Researcher: How does a nanobody grip a largely helical patch where exposed hydrophobic side chains lie among lysines and arginines? That is the problem posed by this site on a DUF29 domain-containing protein from Methylobacterium.

The target sequence is: MVEPAPGTPAALVRRLLANLLKAALTADDRHSLAWRQEARRIRSQLMANPSALERLKIDGLWWLAIGDAEAPELRAEEKMIEWGQPKICPITIAEISASDFDVDRAVQHLRETAATG

The starting nanobody, numbered sequentially along its chain, is: QWQLVESGGGLVQAGGSLRLSCTASGFTTRIEGTGWYRQTAGNEREWVAFISSGGSTYYADSVKGRFTISRDNAKNTVYLQMNSLKPEDTAVYYCAAFYFTDDEDDFYWGQGTPVTVSS

In silico complex, binder last:
Amino acid sequence: MVEPAPGTPAALVRRLLANLLKAALTADDRHSLAWRQEARRIRSQLMANPSALERLKIDGLWWLAIGDAEAPELRAEEKMIEWGQPKICPITIAEISASDFDVDRAVQHLRETAATG
Amino acid sequence: QWQLVESGGGLVQAGGSLRLSCTASGFTTRIEGTGWYRQTAGNEREWVAFISSGGSTYYADSVKGRFTISRDNAKNTVYLQMNSLKPEDTAVYYCAAFYFTDDEDDFYWGQGTPVTVSS
């Protein structure tokens, strides 16, 4: 069993948002499922200490996560799917920490936000 | 210690241009990105533009096509080139450096540089 060093709350939220974005923007269901599973794993890690999320500045993490999600393979898919990047993160810290947070709903929300611009 | 120093603000006629600079010094952690915000009296700060350490750029709709954010790493300086200025662009402009610590992320703010665009 490997126990990787835990990331900081900021790094984990950045990775969570990047995985949600990748899952939302791809037309490939297998990649989307893989990224959703990673998002669930990261969110579970964050919920081990949910109070640590309260001080995070999600807009900065959002912009970094957009950059992380722009891998070359996702760029190719993004060119096939018109993408207007939301400038304000459409997901709040409160939503991430809520007991009813659901990765599939979050991915769908991002898809809808990207479609409207 | 940690300093962000804005410069380049001033008074300009509508249709004119200004270039704002934001020079960072003394930071003991990596700056992950730098943004520009602006504020008018009685209002909350409004985001204008952001450039990540990786070079990705983002703009508010109200300035897209008119403003350009860029970075010169050799000078630890981020620029905001503001063209086709309108009276609505009148504000105090702040740069903000985004960084992580062990327990949080935050923006470190400059003192601001005023910009007035007259009709």
């Amino acid at each position: 069993m490997v126990e990787p060093a835990p990331g900081t709350p900021a790094a984990l939220v950045r990775r969570l948002l990047a995985n949600l974005l990748k899952a939302a923007l791809t037309a490939d269901d297998r990649h989307s499922l893989a990224w959703r599973q990673e998002a669930r794993r990261i969110r579970s890690q964050l919920m081990a200490n949910p109070s640590a999320l309260e001080r995070l500045k999600i807009d900065g993490l959002w912009w970094l996560a957009i950059g992380d999600a722009e891998a070359p393979e996702l760029r190719a898919e993004e060119k096939m799917i018109e993408w207007g990047q939301p400038k304000i993160c459409p997901i709040t810290i409160a939503e991430i920490s809520a007991s009813d947070f659901d990765v599939d709903r979050a991915v769908q929300h991002l898809r809808e936000t990207a479609a409207t611009g | 210690q940690w300093q962000l120093v804005e410069s380049g603000g001033g008074l300009v006629q509508a249709g004119g241009s200004l270039r704002l600079s934001c020079t960072a010094s003394g930071f003991t952690t990596r700056i992950e990105g730098t943004g520009w915000y602006r504020q008018t009296a009685g209002n909350e700060r409004e985001w204008v533009a952001f450039i990540s350490s990786g070079g990705s750029t983002y703009y508010a709709d109200s300035v897209k096509g008119r403003f350009t954010i860029s970075r010169d790493n050799a000078k630890n300086t981020v620029y905001l080139q503001m063209n086709s200025l309108k009276p609505e662009d009148t504000a105090v402009y702040y740069c903000a450096a985004f960084y992580f610590t062990d327990d949080e992320d935050d923006f470190y703010w400059g003192q601001g540089t005023p910009v007035t665009v007259s009709s």

Modeller: It has to cover the greasy surface while accommodating the charges around it. All the structures and binding effects we discuss are computed predictions, not laboratory measurements. Each trial makes one replacement in the parent, the best design so far, and only a replacement that comes out ahead is carried forward.

Researcher: What does Tyr58Arg do in the binder's CDR2?

Modeller: Tyr58 rests against target Trp63 and Ile66 and hydrogen-bonds to the backbone of Trp63 and Gly67. With arginine, predicted affinity falls. No reliable bound structure emerges, but a positive charge probably suits this hydrophobic spot poorly.

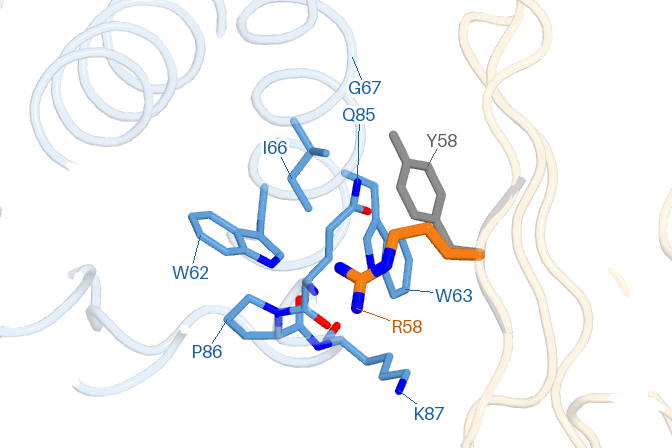
Tyr58Arg is overlaid on the parent's pose near target Trp63, Ile66 and Gly67, with the old side chain gray, the new one orange and target residues blue. Here and below, any dashes link polar atoms that lie close in one sampled model; the discussion ignores those that don't recur across predictions.

Researcher: And Phe100Arg, in CDR3?

Modeller: Phe100 touches target Ala10, Leu61 and Leu64. The variant comes out behind in the prediction, and its placement is uncertain. Those three partners are nonpolar, so they presumably offer nothing to compensate for taking a charge out of water.

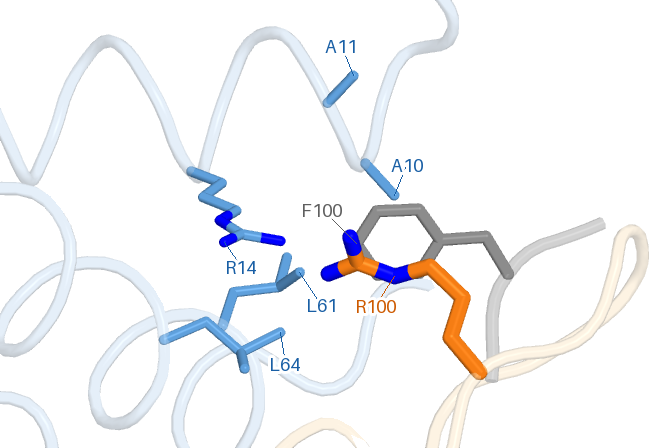
Phe100Arg is shown with target Ala10, Arg14, Leu61 and Leu64.

Researcher: What about Asp105Tyr in the same loop?

Modeller: Asp105 fits against target Ala10, Leu56, Lys57 and Leu61, with a hydrogen bond to the Lys57 backbone. Predicted affinity drops. The tyrosine's contacts cannot be assigned, though its ring may be too bulky for this niche.

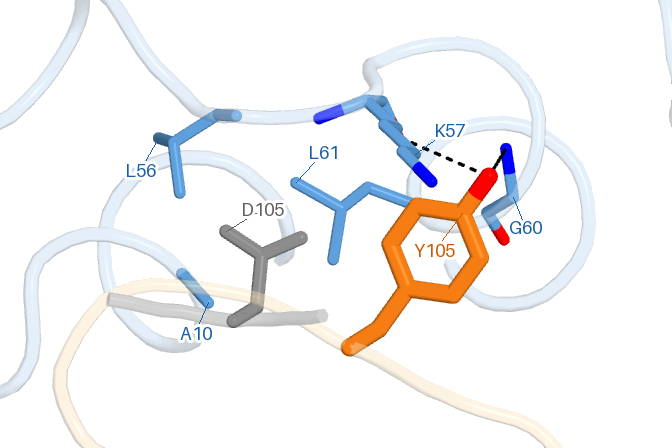
Asp105Tyr appears beside target Ala10, Leu56, Lys57 and Leu61.

Researcher: How does Phe98Arg fare, also in CDR3?

Modeller: Phe98 lies over target Gly60, Leu61 and Leu64. The prediction puts arginine behind the parent, without settling on a binding geometry. Glycine has no side chain, so it leaves a shallow spot on the helix that a flat, neutral ring probably covers better.

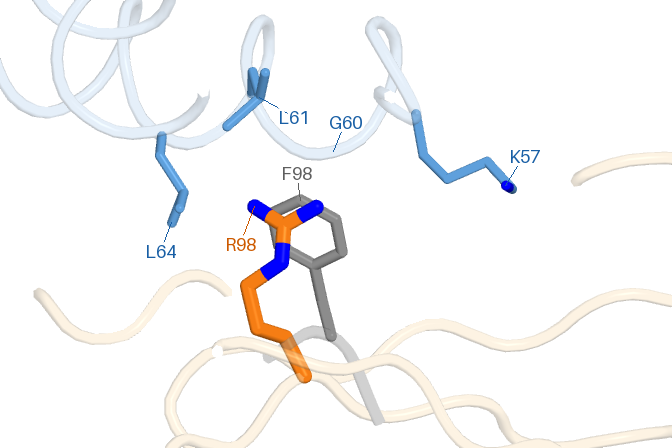
Phe98Arg is overlaid on the parent's pose by target Gly60, Leu61 and Leu64.

Researcher: Back in CDR2, what happens with Phe50Val?

Modeller: Phe50 leans on target Trp63. Predicted affinity falls with valine, and the modelled complex is unreliable. Valine is still hydrophobic, but it may be too short to reach the target's indole ring.

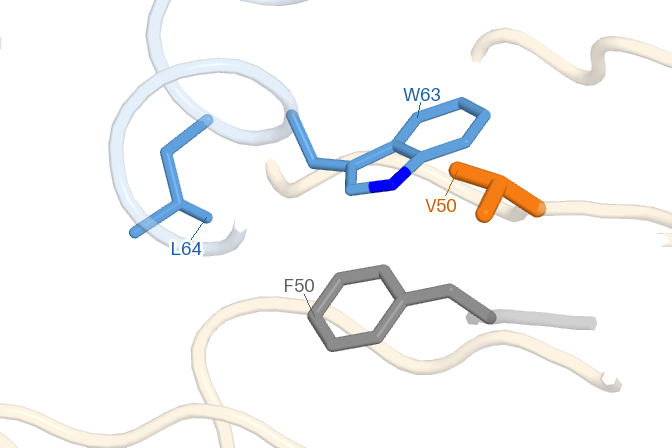
Phe50Val is shown next to target Trp63 and Leu64.

Researcher: And nearby Ser52Trp?

Modeller: This CDR2 serine only grazes target Leu64. Tryptophan comes out behind in the prediction. There is no trustworthy structure to explain why, but a lightly contacting position need not have room for a large ring.

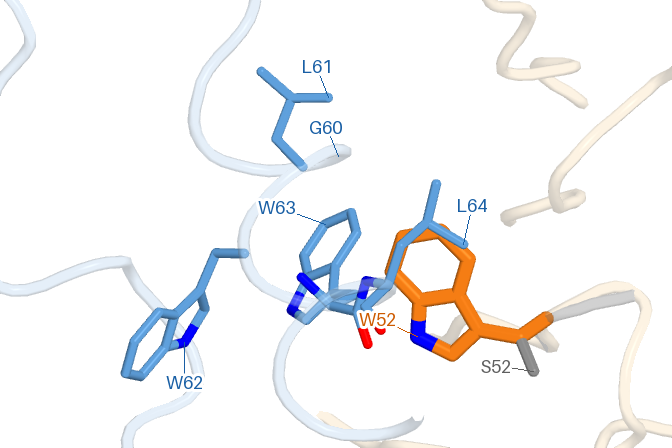
Ser52Trp is overlaid on the parent's pose near target Trp63 and Leu64.

Researcher: What does Phe100His give?

Modeller: It replaces the CDR3 ring that meets target Ala10, Leu61 and Leu64, and predicted affinity declines. The new contacts are unresolved. Histidine is aromatic but smaller and more polar, which suggests that having a ring is not enough here.

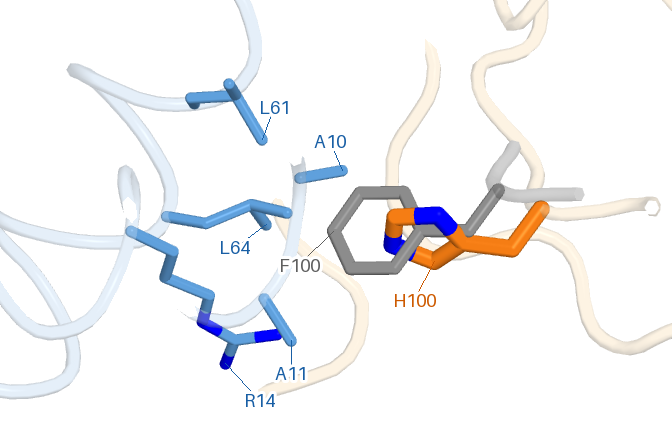
Phe100His is overlaid on the parent's pose beside target Ala10, Leu61 and Leu64.

Researcher: How about Phe107Met, further along CDR3?

Modeller: Phe107 spans target Lys57, Gly60 and Trp63. This trial ends behind the parent in the prediction, with no dependable placement. A flexible methionine probably covers that stretch less well than a rigid aromatic face.

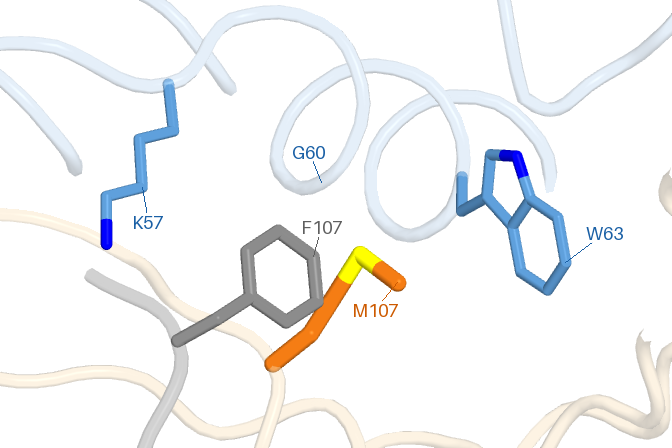
Phe107Met appears with target Lys57, Gly60 and Trp63.

Researcher: What happens with Asp105Asn?

Modeller: Asp105 is the CDR3 residue hydrogen-bonded to the backbone of target Lys57, beside Ala10, Leu56 and Leu61. Predicted affinity rises, and this variant becomes the parent. Asn105 keeps the hydrogen bond and the contacts with Leu56, Lys57 and Leu61, though it does not touch Ala10 in this model. The likely advantage is that a neutral amide of nearly the same shape costs less than a carboxylate to tuck against leucines.

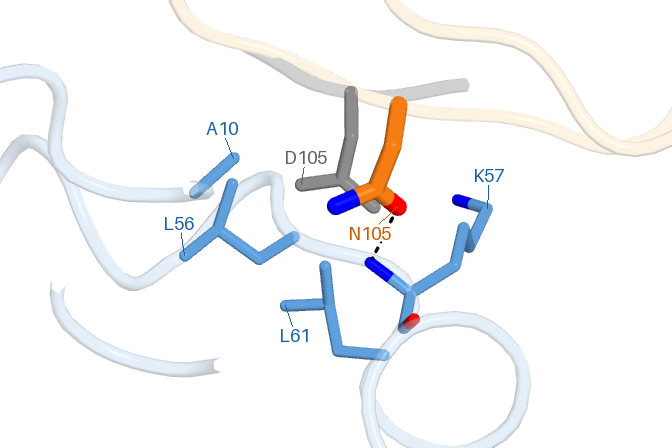
Asp105Asn is shown among target Ala10, Leu56, Lys57 and Leu61.

Researcher: With Asn105 in place, what does Phe98Trp do?

Modeller: Phe98 still covers target Gly60, Leu61 and Leu64 from CDR3. Predicted affinity falls sharply, and no convincing complex forms in the model. Since arginine also loses here, the position seems to demand phenylalanine's size as well as its nonpolar character.

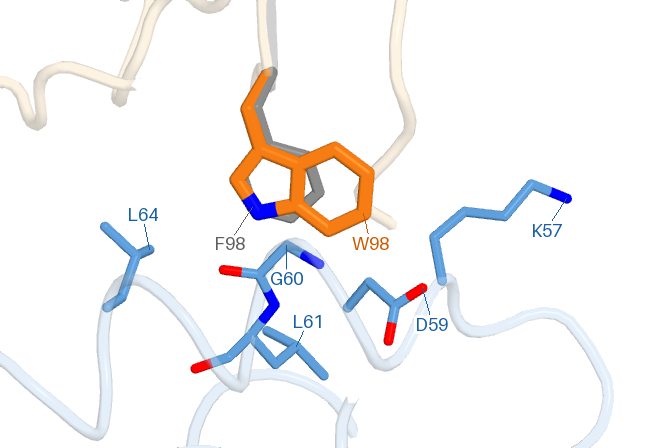
Phe98Trp is overlaid on the parent's pose near target Gly60, Leu61 and Leu64.

Researcher: And Asn105Arg?

Modeller: Asn105 touches target Leu56, Lys57 and Leu61 and holds that backbone hydrogen bond. Arginine comes out far behind in the prediction, its position undetermined. Like tyrosine, it may simply be too large, and it would also bring a positive charge close to the target's Lys57.

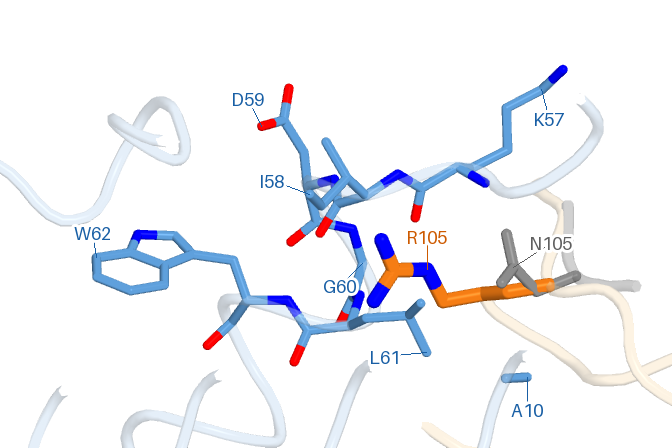
Asn105Arg is overlaid on the parent's pose by target Ala10, Lys57 and Leu61.

Researcher: What is the result of Phe100Ser?

Modeller: In this parent, Phe100 reaches target Pro4 as well as Ala10, Leu61 and Leu64. Serine lowers predicted affinity and leaves the binding arrangement unclear. Taken with arginine and histidine, it suggests that this CDR3 position needs a sizeable hydrophobic surface.

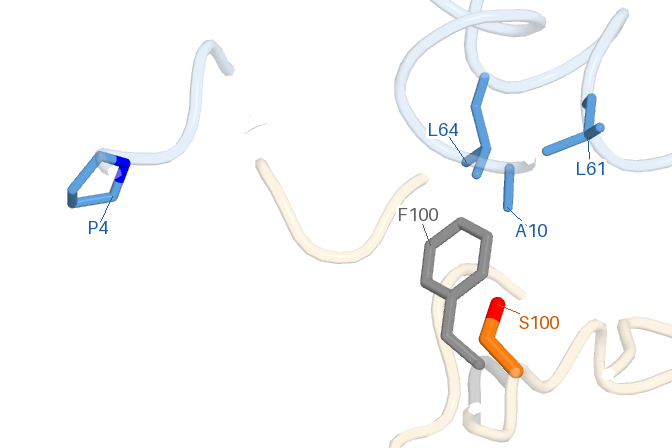
Phe100Ser appears with target Pro4, Ala10, Leu61 and Leu64.

Researcher: How does Phe107Trp compare?

Modeller: In the current parent's model, this CDR3 phenylalanine touches only target Gly60. Tryptophan comes out ahead in the prediction, so the parent now carries Asp105Asn+Phe107Trp. Trp107 contacts target Lys57, Gly60 and Trp63. Phenylalanine reaches those same residues in the starting design, so the broader indole may just cover them more securely.

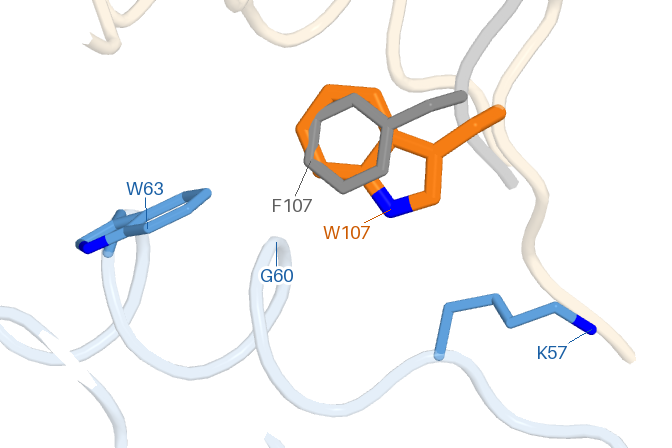
Phe107Trp is shown against target Lys57, Gly60 and Trp63.

Researcher: What follows from Trp107Asp?

Modeller: It removes the indole lying across target Lys57, Gly60 and Trp63. Predicted affinity drops steeply, and the variant cannot be placed with confidence. Aspartate could in principle pair with the lysine, but that apparently cannot make up for the lost aromatic surface.

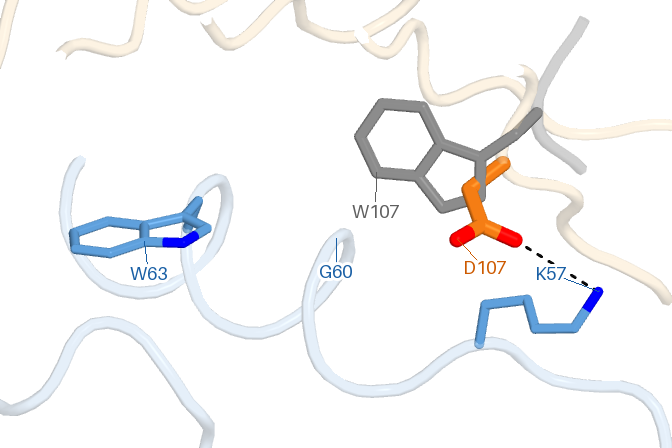
Trp107Asp appears beside target Lys57, Gly60 and Trp63.

Researcher: Returning to CDR2, what about Tyr58Asn?

Modeller: Here Tyr58 sits against target Trp63 and Ile66, without the backbone hydrogen bonds of the starting model. Predicted affinity is about unchanged, so the parent keeps tyrosine. Asn58 touches only Trp63, while binder Glu32 in CDR1 gains a salt bridge to target Arg14. That gain may offset the lost Ile66 contact, and the tyrosine ring looks dispensable.

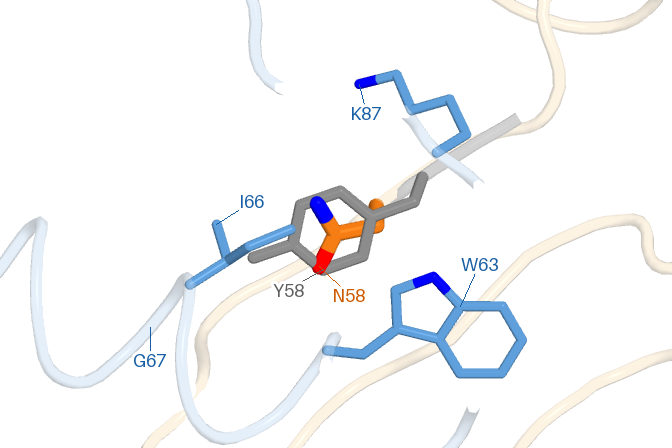
Tyr58Asn is shown with target Trp63, Ile66, Gly67 and Lys87.

Researcher: And Phe50Thr?

Modeller: Phe50 is still pressed against target Trp63 from CDR2. The prediction leaves threonine far behind and offers no firm geometry. Both threonine and valine are short and branched, so lost reach is a plausible shared cause, with the hydroxyl perhaps adding a penalty.

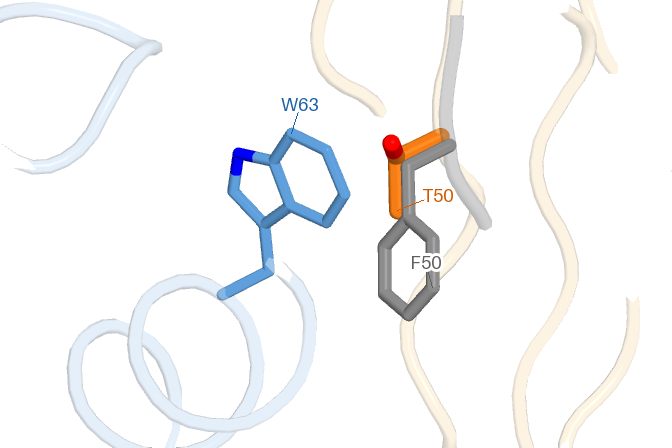
Phe50Thr is overlaid on the parent's pose next to target Trp63.

Researcher: What does Tyr58Leu do?

Modeller: The parent's Tyr58 again contacts target Trp63 and Ile66. Predicted affinity rises greatly, and leucine is carried forward. Leu58 keeps both partners. Elsewhere, binder Glu32 gains the salt bridge to target Arg14, binder Phe100 adds target Ala11, and binder Asn105 loses target Leu61.

The same salt bridge appears with Asn58 without a net benefit, so it is unlikely to explain the rise alone. A compact, nonpolar leucine may fit this spot better than tyrosine, asparagine or arginine, though the contacts do not fully account for so large a change.

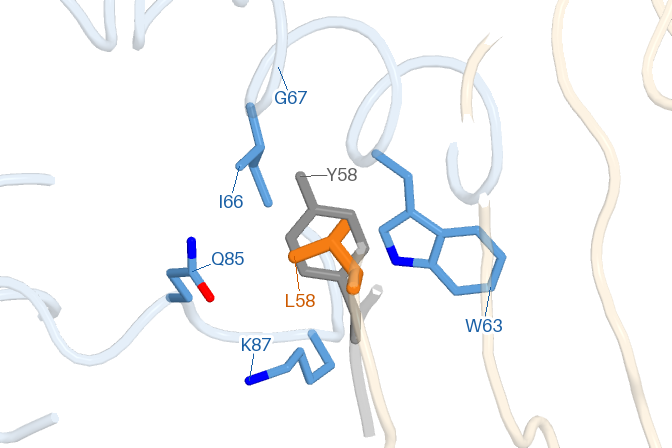
Tyr58Leu appears near target Trp63, Ile66, Gly67 and Lys87.

Researcher: Which design is best overall?

Modeller: Tyr58Leu+Asp105Asn+Phe107Trp, which comes out far ahead of the start in the prediction and has a confidently modelled interface.

Its sequence is: QWQLVESGGGLVQAGGSLRLSCTASGFTTRIEGTGWYRQTAGNEREWVAFISSGGSTLYADSVKGRFTISRDNAKNTVYLQMNSLKPEDTAVYYCAAFYFTDDENDWYWGQGTPVTVSS

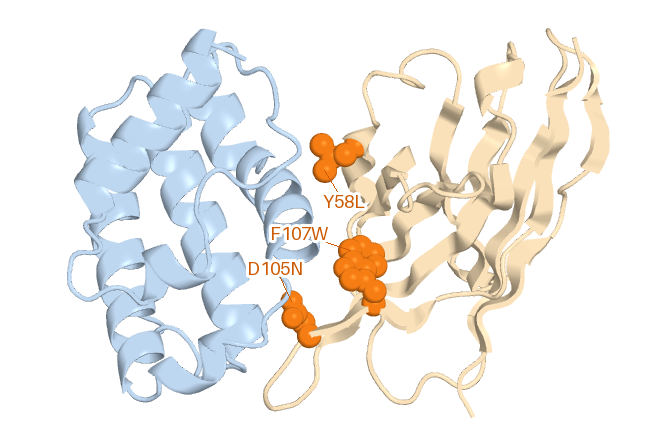
The whole complex shows the target in pale blue and the binder in pale orange, with the side chains of Tyr58Leu+Asp105Asn+Phe107Trp as orange spheres.

Researcher: So what does this target want from a binder?

Modeller: The predictions favor hydrophobic cover for the target helix bearing Gly60, Leu61, Trp63, Leu64 and Ile66. On the binder, that means phenylalanine at 50 against Trp63 and Leu64, at 98 over Gly60 and both leucines, and at 100 between those leucines and target Ala10 and Ala11. Leucine is preferred at binder position 58 and tryptophan at 107, where in the final model it also hydrogen-bonds to target Asp59. Binder position 105 does best with a small, neutral amide that bonds to the target's Lys57 backbone.

Around this core, binder Glu32, Glu104 and Asp106 pair with target Arg14, Arg55 and Lys57 respectively, and the binder's framework Tyr37 and Trp47 help enclose target Trp63. No trial varies those five, so their importance is inferred from contacts alone.

The predictions disfavor arginine at binder positions 58, 98, 100 and 105, short side chains at 50, polar ones at 100, and giving up the aromatic ring at 107. Extra bulk helps at 107, but is best avoided at 52, 98 and 105.